Mutations in a nanobody modelled against an Acinetobacter sigma factor

The target is a sigma-70 family RNA polymerase sigma factor from the Acinetobacter calcoaceticus/baumannii complex.

Target sequence: MARPLRKVNREGVQYTRRSVIEDEIKELEKASNEEIIARASIWPYTIDEFVSSETLLYFFRNTDNSWLREELLIILLERIHRLLPKPNSSDGQTSSLVNMEIRDKVRDDFIDLLLADQISYEERLDYFEVNFNGALASDKLDARKKIQNRDNLTQGLYDEDEEILPEVEISIESYDPFDPNEALLHKPVSKGLFHNIILR

Starting nanobody, numbered sequentially along the chain: QVQLVESGGGLVQAGDSLRLSCAASGRGFSLYEMGWFRQAPGKERERVASITANGGSTDYADSVKGRFTISRDNAKRTLYLQMNTLKPEDTAVYYCAAARILLPVYWGQGTQVTVSS

Predicted structure:
Amino acid sequence: MARPLRKVNREGVQYTRRSVIEDEIKELEKASNEEIIARASIWPYTIDEFVSSETLLYFFRNTDNSWLREELLIILLERIHRLLPKPNSSDGQTSSLVNMEIRDKVRDDFIDLLLADQISYEERLDYFEVNFNGALASDKLDARKKIQNRDNLTQGLYDEDEEILPEVEISIESYDPFDPNEALLHKPVSKGLFHNIILR
Amino acid sequence: QVQLVESGGGLVQAGDSLRLSCAASGRGFSLYEMGWFRQAPGKERERVASITANGGSTDYADSVKGRFTISRDNAKRTLYLQMNTLKPEDTAVYYCAAARILLPVYWGQGTQVTVSS
């Protein structure tokens, strides 16, 4: 049996995974770690034997095997990159600094959740196991809103919309999973990882 | 998991240039922040230069600024260090490193650089 989720909704009902996700977990719990990674590497979702990102996250959170966890991290980050706004602007001729900032923010927030979960059960990741693409889309909209509010405050402009209007971001459908130019893009953090490495 | 192999070290004279390469194998090279470190005999290993995963930002130790240039080619899975105006103080074993939050730091075996006066 897959480890149950802990988060509850506003009515006190415990979050549950979709049945197709629970079935994938049962199937892959019988598989070797190498088989899990071979299946995890399949892209896009239209190919037989594709494994949902919810299932990959389950194995990342619950495996004791460091090799599997490390490989799943890389695969999950590659999937997130494919689902985020393209780094090029409107006509594809210029870089979009807004899209690059959204990509960095969403990815960094997901990594922060994974770090928190390693210390103590992080209930916010439970929704990612219920609806990974929906959680990611929500985080994308939140990041876009924060960037817009920052820009409006610096200009002294008022936000006329009191609520976030969901610009239905169909950009997930616009990603070409076979496009070799979908390499991950990441803006540097202020200090980088090597500033924190203790060499002795 | 990523495996790193350095090359391009050697014996040179002060004022010469040298280019180090670090070839990576394994999954996910473009997701790693990369760096060059060096260790001279009897000293602690020190950071020389680092570069973000997408190559958009670099950082250098003060002792090498303006002389050394780090770069990467994600399509070739290779990290570089161009070392110009070499000094005897640059003599060390140079190590390639790959780092990512939630992963251990991966190290190469190192390549010797010796600068004679």

All structures here are computed, so every effect on binding is a prediction and not a measurement.

The first mutant carries T52->S in the binder's CDR2, where the threonine has no steady contact with the target. The mutation has a neutral predicted influence on binding, and the starting design remains the parent, the best design so far on which each mutant is built. S52 also lacks a steady partner, which suggests that the lost methyl group matters little. Elsewhere, binder L31 gains a contact with target L77.

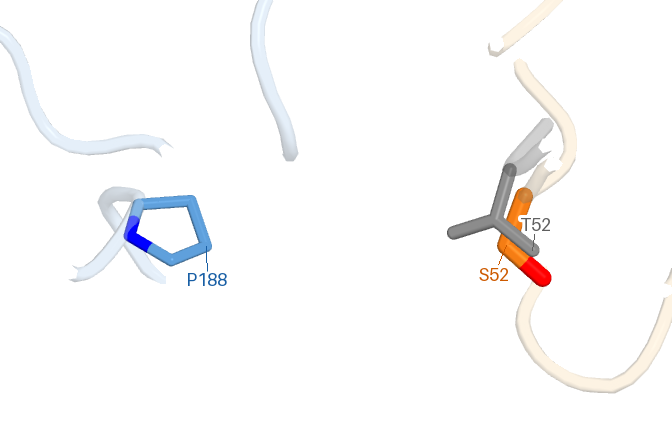
T52->S near target P188, with the old side chain in gray, the new one in orange and the target in blue. In every panel, a dashed line is a polar contact in that particular model; the text counts only contacts that most of the models share.

The next mutant combines G28->M, Y32->G and D59->S. In CDR1, G28 grazes target I74 and E78 and Y32 grazes I74, while D59 in CDR2 hydrogen-bonds to target H195. With these mutations in place, the target is predicted to be engaged worse than by the parent. No reliable pose emerges, so the effects of adding bulk, removing a ring and shortening a hydrogen-bonding side chain cannot be separated.

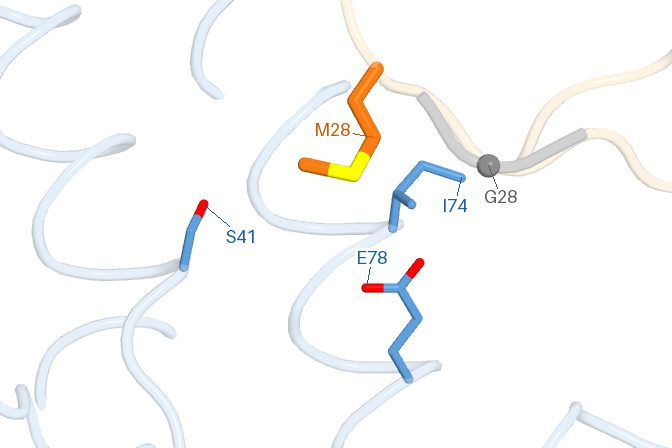
G28->M overlaid on the parent's pose, with target S41, I74 and E78.

Y32->W enlarges the CDR1 ring that lightly touches target I74. Applied to the parent, it is predicted to disfavor binding. The mutant cannot be placed with confidence, though one possibility is that the indole is too large for this part of the loop.

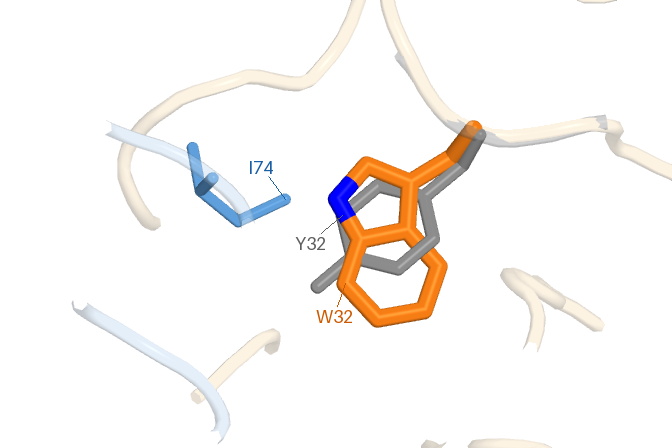
Y32->W overlaid on the parent's pose, with target I74.

L103->K replaces a CDR3 leucine that rests against E70, L73 and I74 on a target helix. For the binder carrying it, the modelled association is disfavored relative to the parent. Its contacts are uncertain. Lysine could in principle pair with target E70, but a charge beside the nonpolar L73 and I74 probably costs more than it returns.

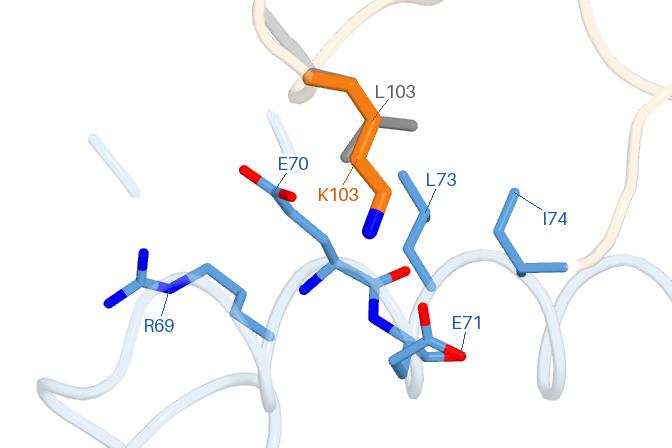
L103->K overlaid on the parent's pose, with target R69, E70, E71, L73 and I74.

G28->Y, E33->L and A97->W are introduced together. Binder G28 skims target I74 and E78, and A97 in CDR3 touches target F194. Binder E33 lies along target G192, L193 and F194 and hydrogen-bonds to the L193 backbone. For predicted binding, the combination is harmful. It yields no dependable pose. Leucine cannot keep the glutamate's hydrogen bond, but either new aromatic ring could also be responsible.

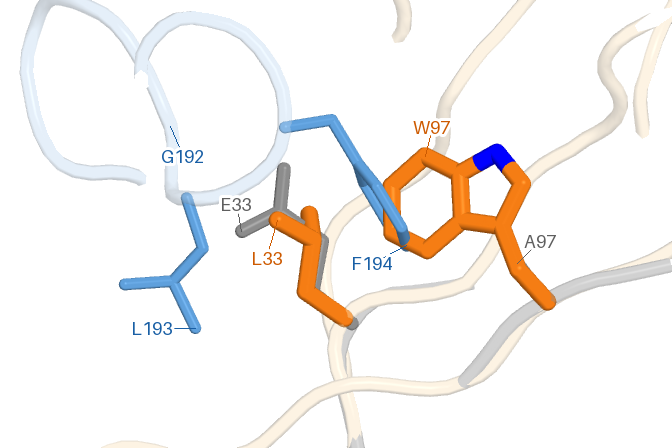
E33->L and A97->W overlaid on the parent's pose, with target G192, L193 and F194.

L103->N puts a neutral amide in place of the leucine that meets target E70, L73 and I74. The model suggests that this leaves affinity lower than before. The asparagine's contacts are unresolved, but together with the lysine result this points to a need for nonpolar surface here.

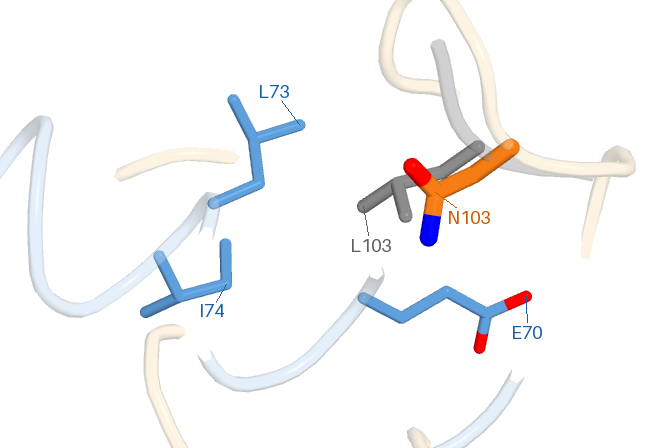
L103->N overlaid on the parent's pose, with target E70, L73 and I74.

Another mutant joins R27->K, L103->I and Y106->Q. In CDR1, R27 forms a salt bridge with target E71, hydrogen-bonds to S41 and lies across I74 and I75. Binder L103 sits on the same helix, and Y106 hydrogen-bonds to target E70. These mutations within the binding region are predicted to disfavor binding. No pose is well defined. Lysine keeps the charge but may not bridge target S41 and E71 as arginine does, although the loss cannot be assigned to any one mutation.

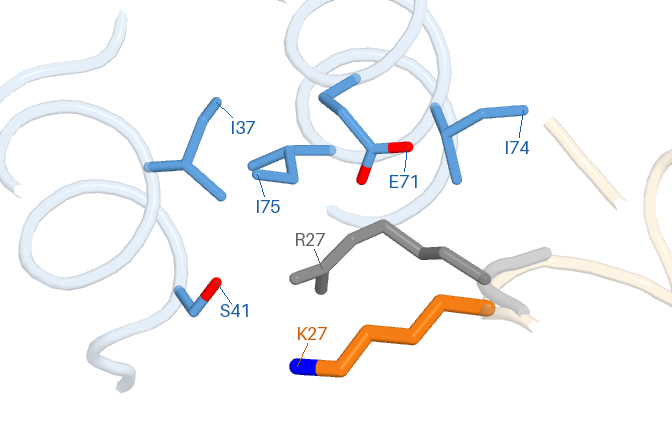
R27->K overlaid on the parent's pose, with target I37, S41, E71, I74 and I75.

T52->Y places a large ring at the CDR2 position that has no steady target partner. With it in place, the target is expected to be engaged less well than by the parent. The model offers no reliable contacts to explain this. Since serine is tolerated here, the added bulk is a plausible cause.

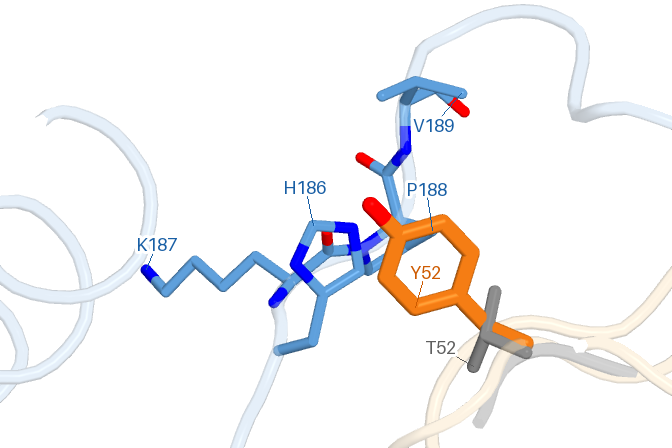
T52->Y overlaid on the parent's pose, with target H186, K187, P188 and V189.

G28->S adds a small side chain where CDR1 brushes target I74 and E78. Applied to the parent, it disfavors computed binding. The binder's placement is uncertain, but sensitivity to so small an addition suggests that the loop needs glycine's backbone freedom or its close approach to the helix.

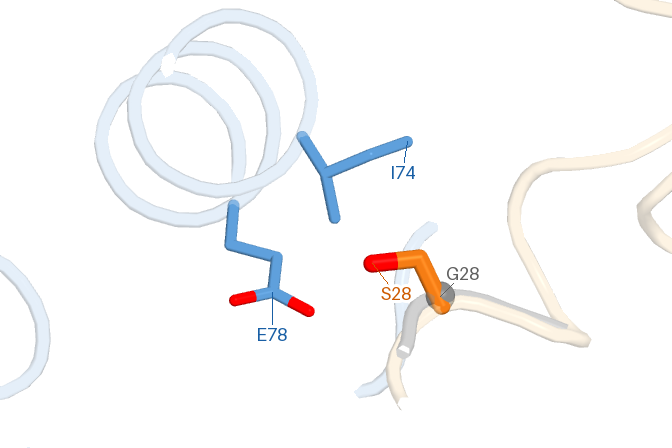
G28->S overlaid on the parent's pose, with target I74 and E78.

E33->F, N54->F and L102->I alter all three CDRs. Binder E33 contacts target G192 through F194, N54 has no steady partner, and L102 nestles among target L73, L114 and L115. For this mutant, predicted association is disfavored relative to the parent. No trustworthy pose results. Isoleucine may fit the leucine cluster poorly, but the phenylalanines are equally possible causes.

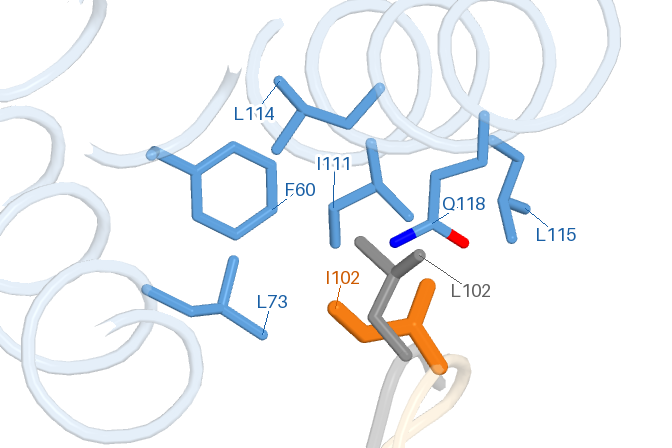
L102->I overlaid on the parent's pose, with target F60, L73, I111, L114, L115 and Q118.

L31->V shortens a CDR1 side chain that leans on target I74. For predicted binding, the mutation is strongly beneficial, and this mutant becomes the parent. V31 lies against target L77, and the pose shifts. The binder gives up the hydrogen bond from Q1 to target E70, along with the contacts of F37 with target F194 and A99 with target L193. Because L31 also reaches L77 in the neutral T52->S mutant, that contact alone is an unlikely explanation. The compact valine may instead let the whole binder settle better against the helices.

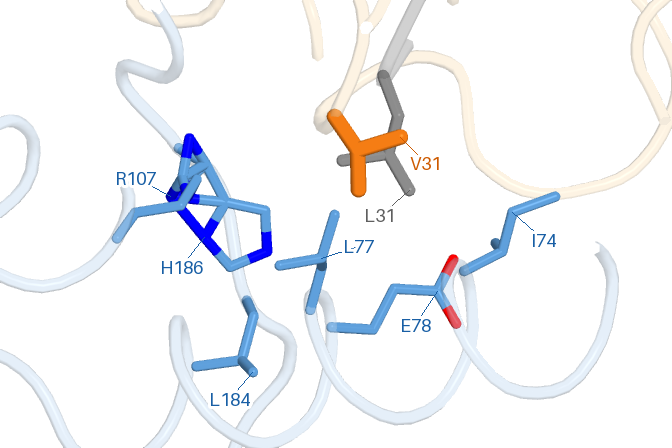
L31->V with target I74, L77, E78, R107, L184 and H186.

E33->D shortens an acidic CDR1 residue that, in the new parent, rests on target F194. The model suggests that it leaves affinity higher than before, and the mutation is carried forward with V31. The pose shifts again, and D33 has no steady target contact. No new interaction explains the gain, which may come from the loop's shape or the binder's orientation.

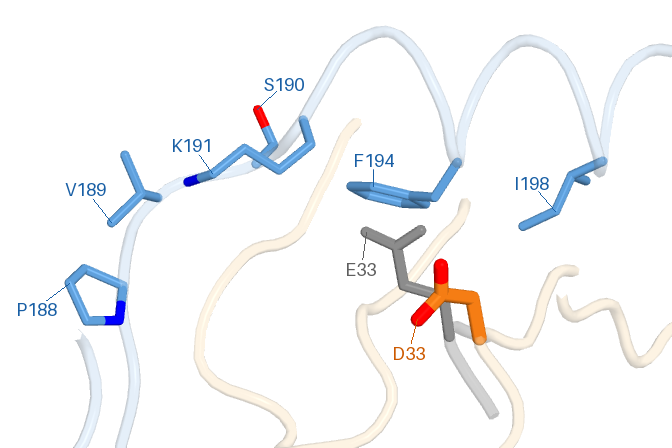
E33->D with target P188, V189, S190, K191, F194 and I198.

G35->F adds a ring at the end of CDR1, where the glycine makes no lasting contact with the target. The mutation is predicted to disfavor binding strongly. F35 finds no steady partner either, yet the pose moves. The effect is probably indirect, with the ring crowding neighboring parts of the nanobody.

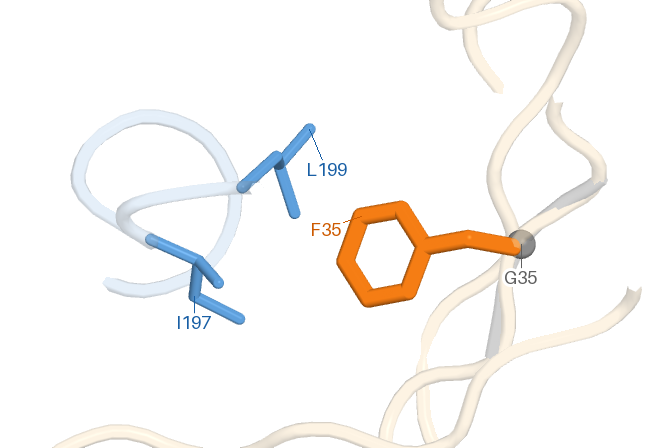
G35->F with target I197 and L199, with the parent overlaid on the mutant's pose.

V31->I, L103->W and Y106->G come together in one mutant. Binder V31 contacts target L77, L103 covers target E70, L73 and I74, and Y106 now only grazes target E70. With these mutations in place, the target is predicted to be engaged far worse than by the parent. The complex has no reliable arrangement. Enlarging the side chains that face the helix could spoil their fit, and glycine could loosen CDR3, but neither effect is isolated.

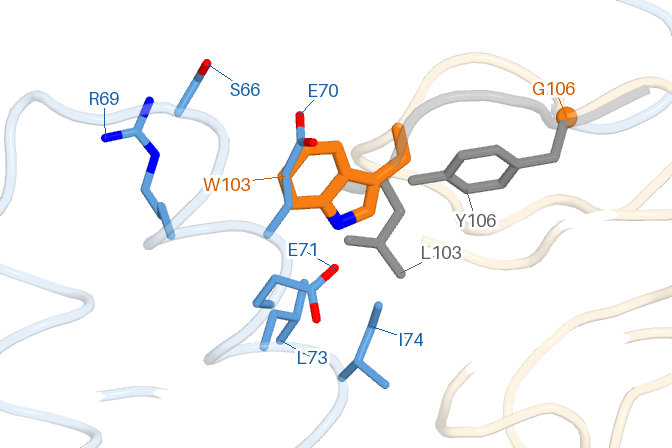
L103->W and Y106->G overlaid on the parent's pose, with target S66, R69, E70, E71, L73 and I74.

D33->G removes the binder's aspartate side chain, which has no steady target partner. Applied to the parent, it sharply disfavors modelled binding. No pose is dependable, and direct contacts do not account for the loss. The aspartate may help organize the binding loops in a way that flexible glycine cannot.

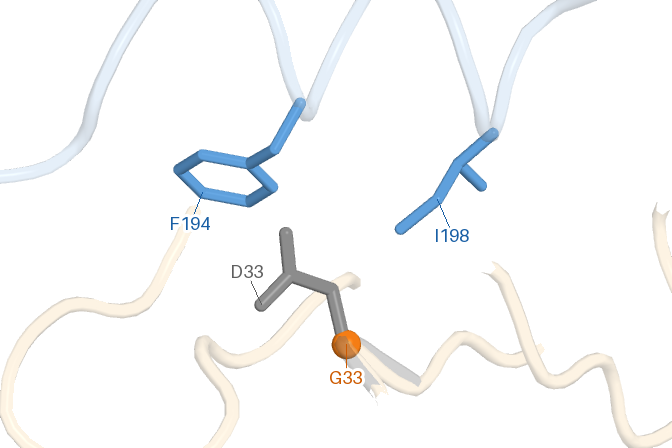
D33->G overlaid on the parent's pose, with target F194 and I198.

Y32->F, S57->N and A97->K are applied together. Binder Y32 brushes target I74, S57 in CDR2 touches target V189, and A97 no longer has a steady contact. For the binder carrying them, predicted association is favored over the parent, and all three are kept. In the shifted pose, F32 still brushes target I74, N57 has no steady partner, and K97 just reaches target R200. Binder N54 gains a hydrogen bond to the backbone of target M100. That bond may contribute to the gain, but no single mutation can be credited.

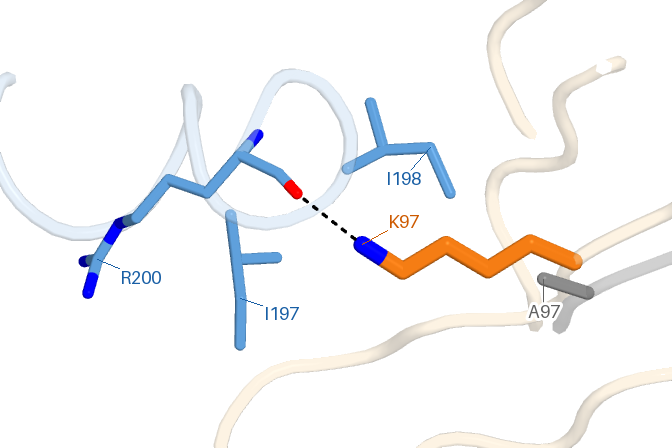
A97->K with target I197, I198 and R200.

L102->K replaces the CDR3 leucine seated among target L73, L114 and L115. For predicted binding, the mutation is severely harmful. The mutant cannot be positioned reliably. The likely cost is burying a charged amine in a cluster of leucines.

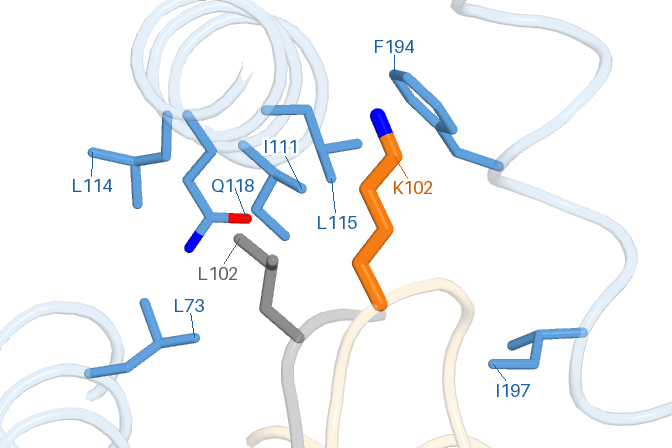
L102->K overlaid on the parent's pose, with target residues including L73, I111, L114 and L115.

The best design overall carries L31->V, Y32->F, E33->D, S57->N and A97->K. It is predicted to bind far better than the starting nanobody, and its interface is modelled with confidence.

Final sequence: QVQLVESGGGLVQAGDSLRLSCAASGRGFSVFDMGWFRQAPGKERERVASITANGGNTDYADSVKGRFTISRDNAKRTLYLQMNTLKPEDTAVYYCKAARILLPVYWGQGTQVTVSS

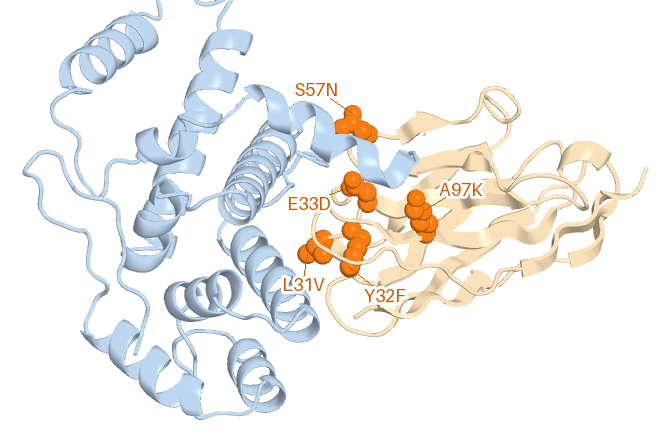
The final complex, with the target in pale blue, the binder in pale orange and the side chains that differ from the start as orange spheres.

The predictions favor a binder that covers the nonpolar face of the target's helices with aliphatic CDR3 side chains. Binder I101 meets target I111 and L115, binder L102 meets target L73, L114 and L115, and binder L103 meets target E70, L73 and I74. Flanking them, binder P104 rests on target E70, and binder R100 lies against target L77 and R107 despite the nearby like charge.

In CDR1, the favored arrangement has an arginine at 27 reaching target S41 and E71, a glycine at 28 whose backbone hydrogen-bonds to target E78, and a compact valine at 31 against target L77 and E78. Aspartate is preferred at binder position 33 even without a steady contact. Further hydrogen bonds join binder Q1 to target E71 and binder N54 to target M100 and D104. The starting contacts around target F194 appear dispensable, since the best design does not retain them.

The predictions argue against lysine at binder position 102, lysine or asparagine at 103, even a small side chain at 28, and glycine at 33. They also argue against added bulk at binder positions that scarcely meet the target, as with tryptophan at 32, phenylalanine at 35 and tyrosine at 52.